Side-chain changes in a minibinder against an ARR22-like response regulator

The target is the two-component response regulator ARR22-like from Solanaceae.

Target sequence: MSSSASASSSKSKKRVGPDNDFKVGKQLKVHIVDDDDVSQTTHILFLQKCGVETLGVRNGNVAVNIHDITQMRFDLIFMNSVLPLMDGIQATKKLREMGITTMIVGMTNVNDKEEVRKEFMEAGLDDCYEKPLTPEIFRSLLEKLSNKA

Starting binder: NEIMKFLFLKEVLKAKDKEESLRVLKKYEKYLSPTFVRRMYDNIEYVVGDKPEEKETEENREREREEEQ

Backbone model:
Amino acid sequence: MSSSASASSSKSKKRVGPDNDFKVGKQLKVHIVDDDDVSQTTHILFLQKCGVETLGVRNGNVAVNIHDITQMRFDLIFMNSVLPLMDGIQATKKLREMGITTMIVGMTNVNDKEEVRKEFMEAGLDDCYEKPLTPEIFRSLLEKLSNKA
Amino acid sequence: NEIMKFLFLKEVLKAKDKEESLRVLKKYEKYLSPTFVRRMYDNIEYVVGDKPEEKETEENREREREEEQ
Repeated sequence: MSSSASASSSKSKKRVGPDNDFKVGKQLKVHIVDDDDVSQTTHILFLQKCGVETLGVRNGNVAVNIHDITQMRFDLIFMNSVLPLMDGIQATKKLREMGITTMIVGMTNVNDKEEVRKEFMEAGLDDCYEKPLTPEIFRSLLEKLSNKA
Repeated sequence: NEIMKFLFLKEVLKAKDKEESLRVLKKYEKYLSPTFVRRMYDNIEYVVGDKPEEKETEENREREREEEQ
């Protein structure tokens, strides 16, 4: 008589940490290009909690230079639309012109017009979301990366 | 001021969970601008925490109901 077979089916519901698919067994590297210290830091904190190696920069031109000069490559890039000097649209275009095929996901402000989103997508994004990104969005994107490998 | 923000950001990125990140924020809060502290707190709760939505939604609904009467 094997009792308690189904009694523990939901015992770990309160333990959210490992439920996040923790595909983190792979060494995913994520690049965050965002000049807002609050947004960048909190997004990095979440990704680190998922076991993802993360590098943050604050300028579009720095993001491009990292790929151009250092040969460093990432599995995913989060690109803020508004950035100093070289904005997200320009940076995305340049990365694509350089032959970078990394998944690039745009981040836009609330109330940005549809035209901004459309132009950003035409620059070469794979997808685009309004900030702040939610844990569900991050989880979905990380799952896509795991299935692509 | 900028030095303290840099030190805070460096230390908070070492936090393992939400509770530790909030503890680091509290450790530095008197050296940081109130607006920055407020935004950091709200974003930690929303992005790093589990459920920030319920509080904002209830307040907004109460305001809308009062106005419609």

All structures, and every shift in binding described here, are computed predictions that no measurement has confirmed.

1. The first variant is R39V/M40F/D50V. Binder Arg39 forms a salt bridge with target Asp36 and rests against Val38, binder Met40 covers target Val38 and Thr42, and binder Asp50 has no stable partner. The variant ranks far below the start, which remains the working design. It cannot be placed reliably on the target, perhaps because the charge pair is lost or the rigid ring fits poorly.

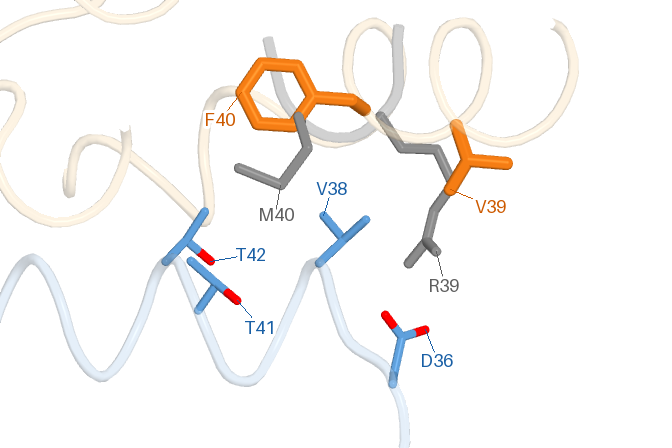
R39V and M40F overlaid on the earlier pose near target Asp36, Val38 and Thr42, with old side chains gray, new ones orange and target residues blue. The close-ups each come from a single predicted structure, whose polar contacts are dashed; the text goes by what most predictions agree on, which may be fewer bonds.

2. S21Y/M40L/V47W replaces Ser21, which grazes target Leu45, along with Met40 and Val47, the latter seated against target Thr42, His43 and Phe46. The variant comes out behind in the prediction and is dropped. Its binding mode is uncertain; tryptophan may be too large for the valine's site.

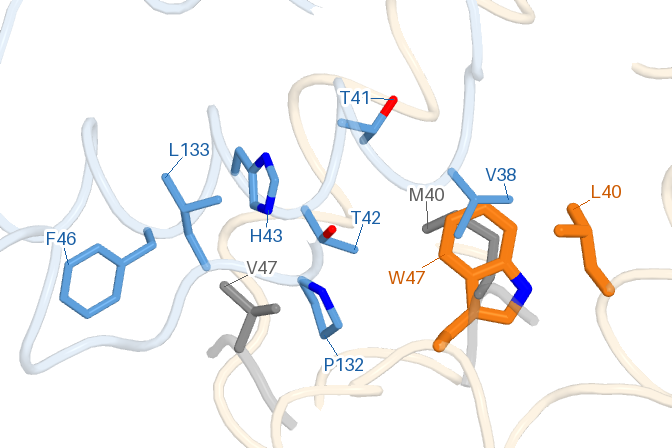
V47W and M40L overlaid on the earlier pose near target Val38, Thr42, His43 and Phe46.

3. R39W/M40D again alters the binder arginine and methionine that meet target Val38. The modelled interface deteriorates sharply, and neither change is kept. No dependable pose emerges, plausibly because the Asp36 salt bridge to the target is gone and a carboxylate faces a largely nonpolar patch.

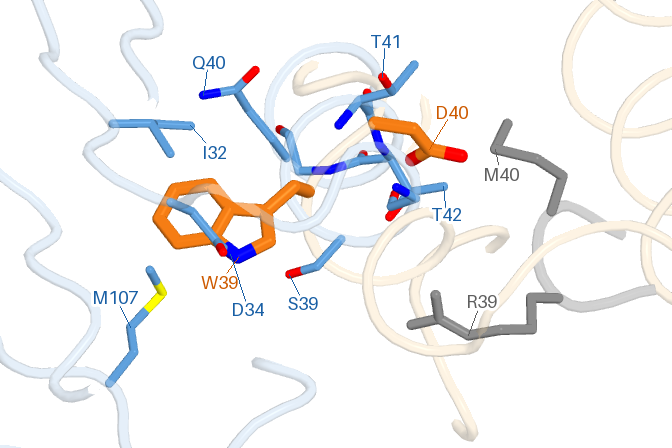
R39W and M40D overlaid on the earlier pose near target Val38, Thr41 and Thr42.

4. L9A/K16H/Y46G replaces Leu9, which lies against target Asp37 and Thr41, Lys16, which brushes target Lys49, and Tyr46, which covers target Pro132 and Thr134. It ranks much lower and is set aside. The complex is poorly defined, probably because alanine and glycine leave little to pack, though the effects cannot be separated.

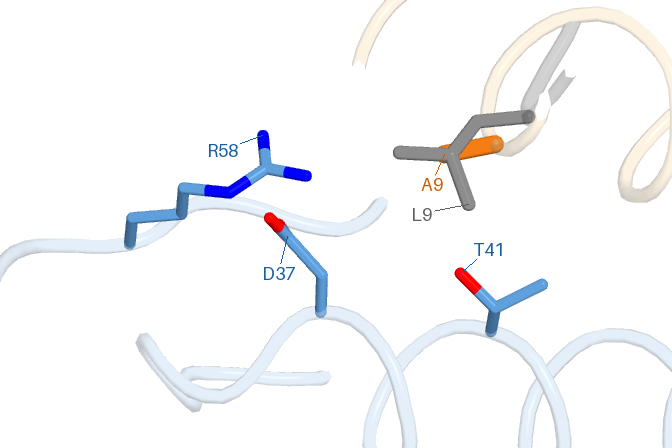
L9A overlaid on the earlier pose near target Asp37 and Thr41.

5. L13A shortens a leucine in the binder's first helix that contacts target Thr41, Ile44 and Leu45. The variant falls far behind the start in the prediction. It finds no reliable placement, suggesting that a methyl group is too small to reach across this part of the target helix.

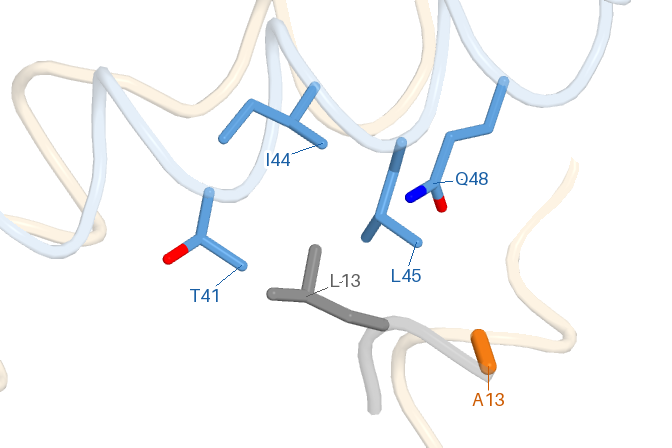
L13A overlaid on the earlier pose near target Thr41, Ile44 and Leu45.

6. E53P changes a binder loop glutamate with no lasting target contact. The modelled interface improves, and this becomes the working design. The proline has no stable partner either, although binder Lys5 now packs against its salt-bridge partner, target Asp37. Local contacts do not explain the gain; proline may help by stiffening the loop.

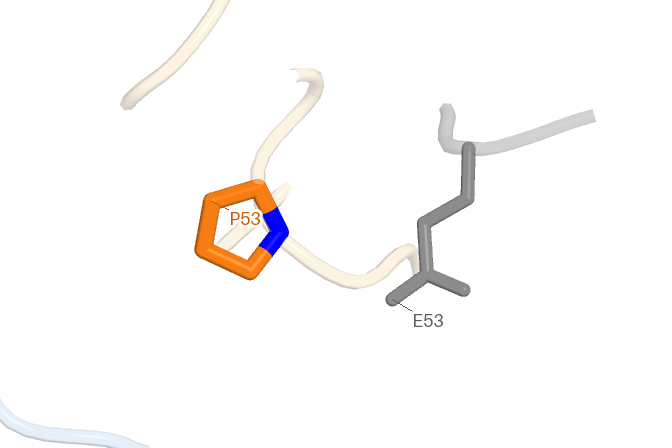
E53P with the old binder overlaid on the new pose and no target residue near enough to draw.

7. S21K/V48A/E54P alters Ser21, at the edge of target Leu45, Val48, whose backbone hydrogen-bonds to target Lys49, and the unengaged binder loop residue Glu54. The variant ranks far higher, and all three changes are carried forward. Lys21 lies against target Leu45, Ala48 has no stable contact, and Pro54 grazes target Pro132. Binder Leu13 and Asn43 gain hydrogen bonds to target Gln48 and Thr42 respectively, while binder Tyr46 trades target Thr134 for Phe46. Lysine's long aliphatic stem and a stiffer loop may both contribute.

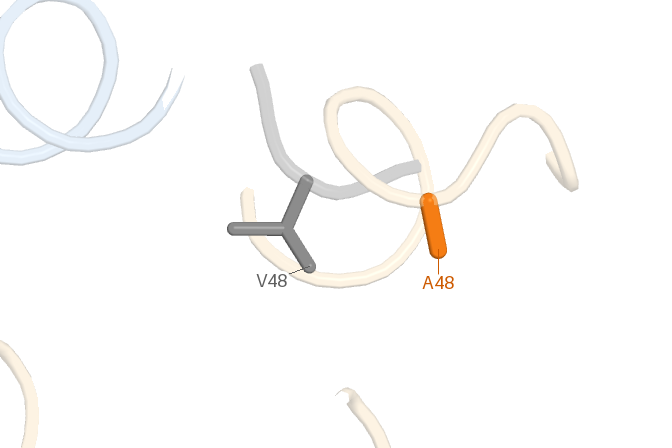
V48A with the old binder overlaid on the new pose and no target residue within drawing range.

8. In E45L/E56F, binder Glu45 has no regular partner, while Glu56 touches target Lys131 but sits near the like-charged Asp36. The pair comes out ahead in the prediction and enters the working design. Leu45 of the binder stays off the interface, whereas Phe56 nestles among target Asp36, Val38, Ser39, Lys131 and Pro132 and makes a backbone-to-backbone hydrogen bond with Val110. Binder Lys55 also reaches target Val110, and binder Met40 takes over target Thr41 from Leu9. Relief of charge repulsion probably lets the loop settle.

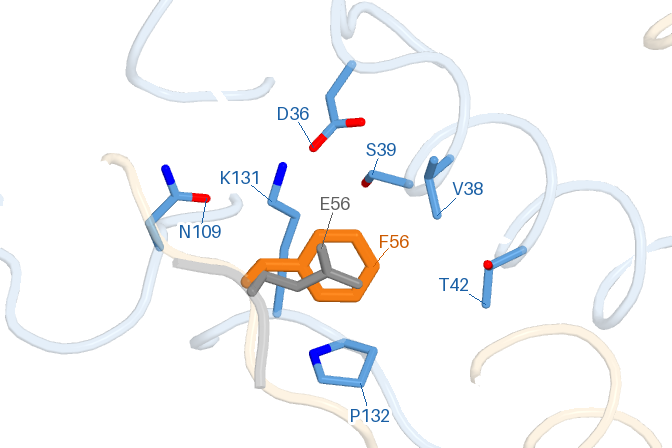
E56F among target Asp36, Val38, Ser39, Lys131 and Pro132.

9. R39M/Y46M replaces the arginine paired with target Asp36 and the tyrosine that now contacts target Phe46 and Pro132 and hydrogen-bonds to the Leu133 backbone. The modelled interface deteriorates greatly, so the working design stands. No trustworthy pose remains, plausibly because methionine reproduces neither polar interaction.

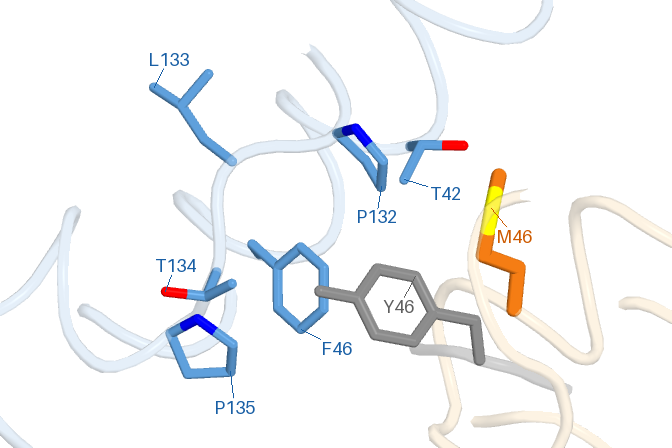
Y46M overlaid on the earlier pose near target Phe46, Pro132 and Leu133.

10. L13H/R61M changes Leu13, which contacts target Ile44 and Leu45 and bonds through its backbone to Gln48, and Arg61, which pairs with target Asp35 and touches Asp36. The ranking is essentially unchanged, and the variant is not adopted. His13 keeps the backbone bond and both packs against and hydrogen-bonds to target Thr41, while Met61 lies along target Asp35 and Asp36. These contacts may offset those lost.

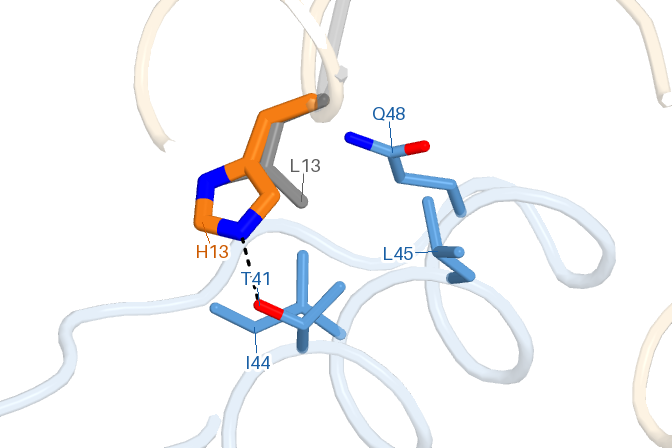
L13H beside target Thr41, Ile44, Leu45 and Gln48.

11. V12I/N43A/F56E alters Val12, which skims target Thr41 and Leu45, Asn43, which contacts target Val38 and hydrogen-bonds to Thr42, and the binder's loop phenylalanine. It ranks lower and is discarded. Ile12 remains peripheral, Ala43 hardly reaches the target, and binder Lys55 leaves target Val110. Glu56 forms a salt bridge with target Lys131, but this apparently cannot offset its closeness to Asp36 and the lost contacts.

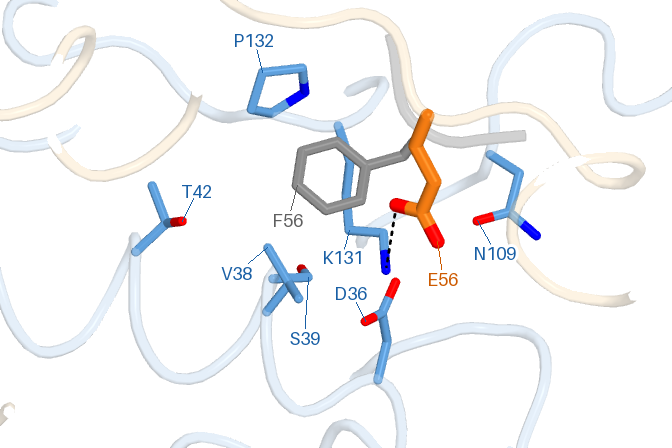
F56E beside target Asp36, Val38 and Lys131.

12. F56E alone removes the ring lodged between target Asp36, Val38 and Pro132. The variant comes out behind in the prediction, so Phe56 stays. Glu56 holds no stable contact, binder Lys55 loses target Val110, and target Thr41 passes from binder Met40 to Leu9 and Leu13. This isolated change supports the idea that an acid is unwelcome near target Asp36.

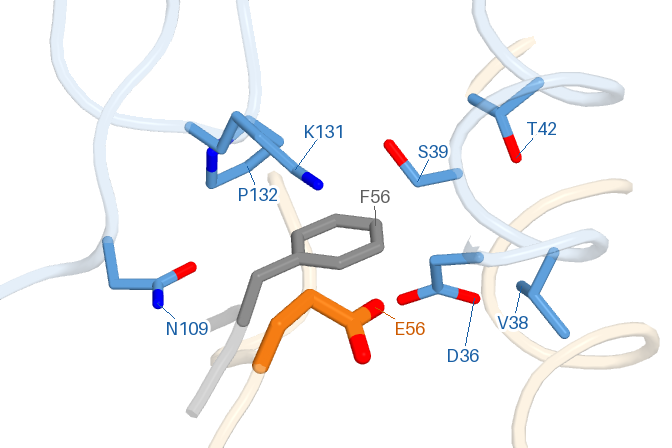
F56E with target Asp36, Ser39, Lys131 and Pro132.

13. F56V puts a smaller nonpolar residue in the same site. It ranks about level with the working design, which is retained. Val56 keeps only the backbone bond to target Val110 and packing against Lys131, while binder Leu13 gains target Thr41 and loses its bond to Gln48. An uncharged residue that preserves the backbone pairing thus seems to matter more than the ring.

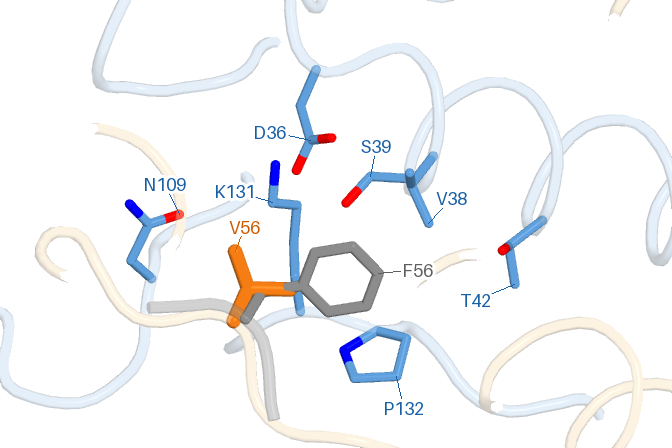
F56V among target Asp36, Val38, Lys131 and Pro132.

14. Y46W/P54F/R61H replaces the tyrosine bonded to target Leu133, the proline grazing target Pro132 and the arginine paired with target Asp35. A large deterioration of the modelled interface follows, and nothing is kept. Trp46 contacts target Thr42 and Pro132 without the hydrogen bond, Phe54 has no stable partner, and His61 touches target Asp35 and Asp36 without a salt bridge. Binder Lys5, Met40 and Asn43 also lose some packing, though Leu9 and Leu13 gain target Thr41. The larger indole may shift the binder, but its effect is not isolated.

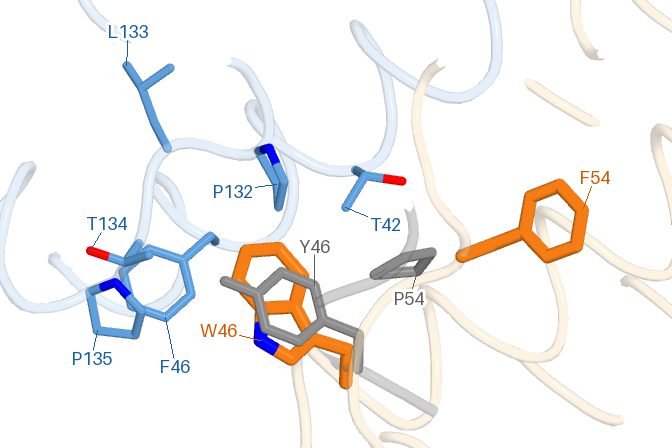
Y46W and P54F near target Thr42, Phe46, Pro132 and Leu133.

15. F36L/M40R/N43S changes residues of the binder's third helix that surround target Val38. The variant ranks far lower and is dropped. Its placement is unresolved; adding a charge while shrinking its neighbours probably spoils the fit around the valine.

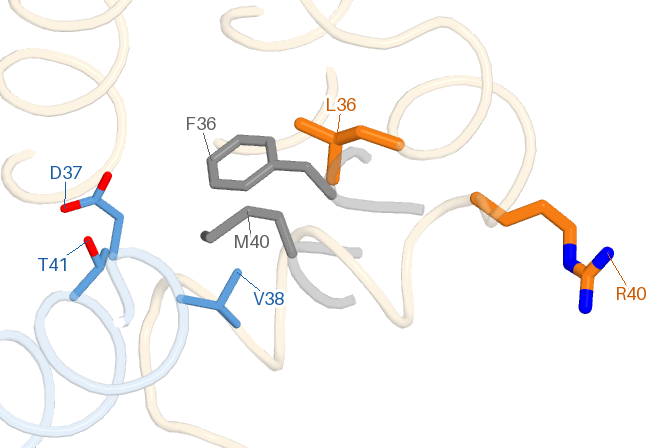
M40R and F36L overlaid on the earlier pose near target Asp37, Val38 and Thr41.

16. Y41F/N43A/F56E alters the unengaged binder Tyr41, the asparagine bonded to target Thr42 and the phenylalanine beside target Asp36. The prediction puts it behind the working design. Phe41 stays unengaged, Ala43 only brushes target Val38 and Thr42, and Glu56 pairs with target Lys131 close to Asp36. Because F56E alone also ranks lower, the cost of N43A is unclear.

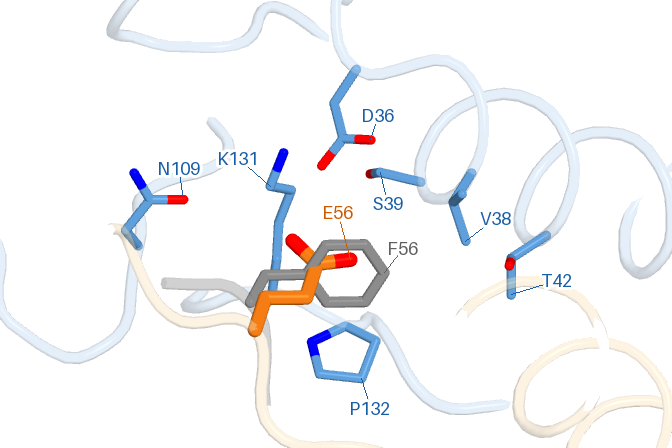
F56E near target Asp36, Thr42 and Lys131.

17. L13H alone replaces the leucine lying on target Ile44 and Leu45. The modelled interface holds about steady, and Leu13 is retained. His13 contacts target Thr41 and Ile44, hydrogen-bonds to Thr41 and keeps the backbone bond to Gln48. Unlike alanine, histidine seems large enough to occupy this partly polar site.

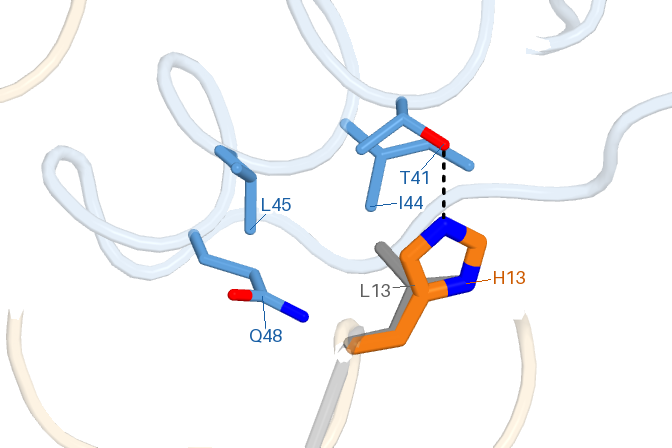
L13H with target Thr41, Ile44 and Gln48.

18. L13F/N43D changes that same leucine and the asparagine against target Val38 and Thr42. The variant comes out far behind in the prediction and is not kept. No credible pose is found; the ring may crowd the target helix, the aspartate may be costly to bury, or both.

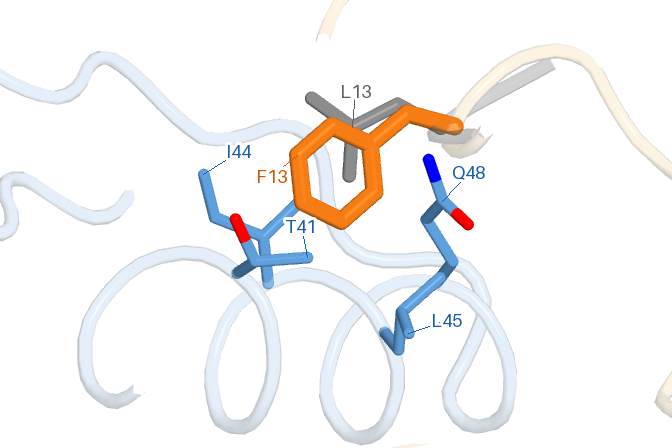
L13F overlaid on the earlier pose near target Thr41, Ile44 and Leu45.

The best design overall is variant 8, carrying S21K/E45L/V48A/E53P/P54-for-Glu (E54P)/E56F. It ranks far above the start, and its interface is predicted with confidence.

Final binder: NEIMKFLFLKEVLKAKDKEEKLRVLKKYEKYLSPTFVRRMYDNILYVAGDKPPPKFTEENREREREEEQ

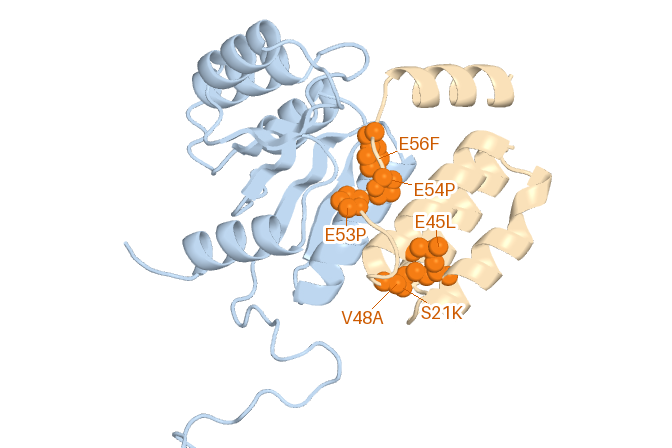
The final complex, with the target pale blue, the binder pale orange and side chains that differ from the start as orange spheres.

The predictions favor a binder that covers the target helix from Asp37 to Lys49. Binder Phe36, Met40 and Asn43 surround target Val38, binder Val47 meets target Thr42, Leu45 and Phe46, and position 13 suits leucine or histidine. Binder Tyr46 supplies both a ring for target Phe46 and Pro132 and a hydrogen bond to the Leu133 backbone. Binder Lys5, Arg39 and Arg61 pair with target Asp37, Asp36 and Asp35 respectively, although Arg61 appears replaceable. The models prefer phenylalanine or valine at binder position 56 and proline at 53, with Lys21, Ala48 and Pro54 favored as a group. They disfavor glutamate at 56 and alanine at 13 and, on the less direct evidence of combined changes, a charge at 40 or the loss of Arg39 or Tyr46.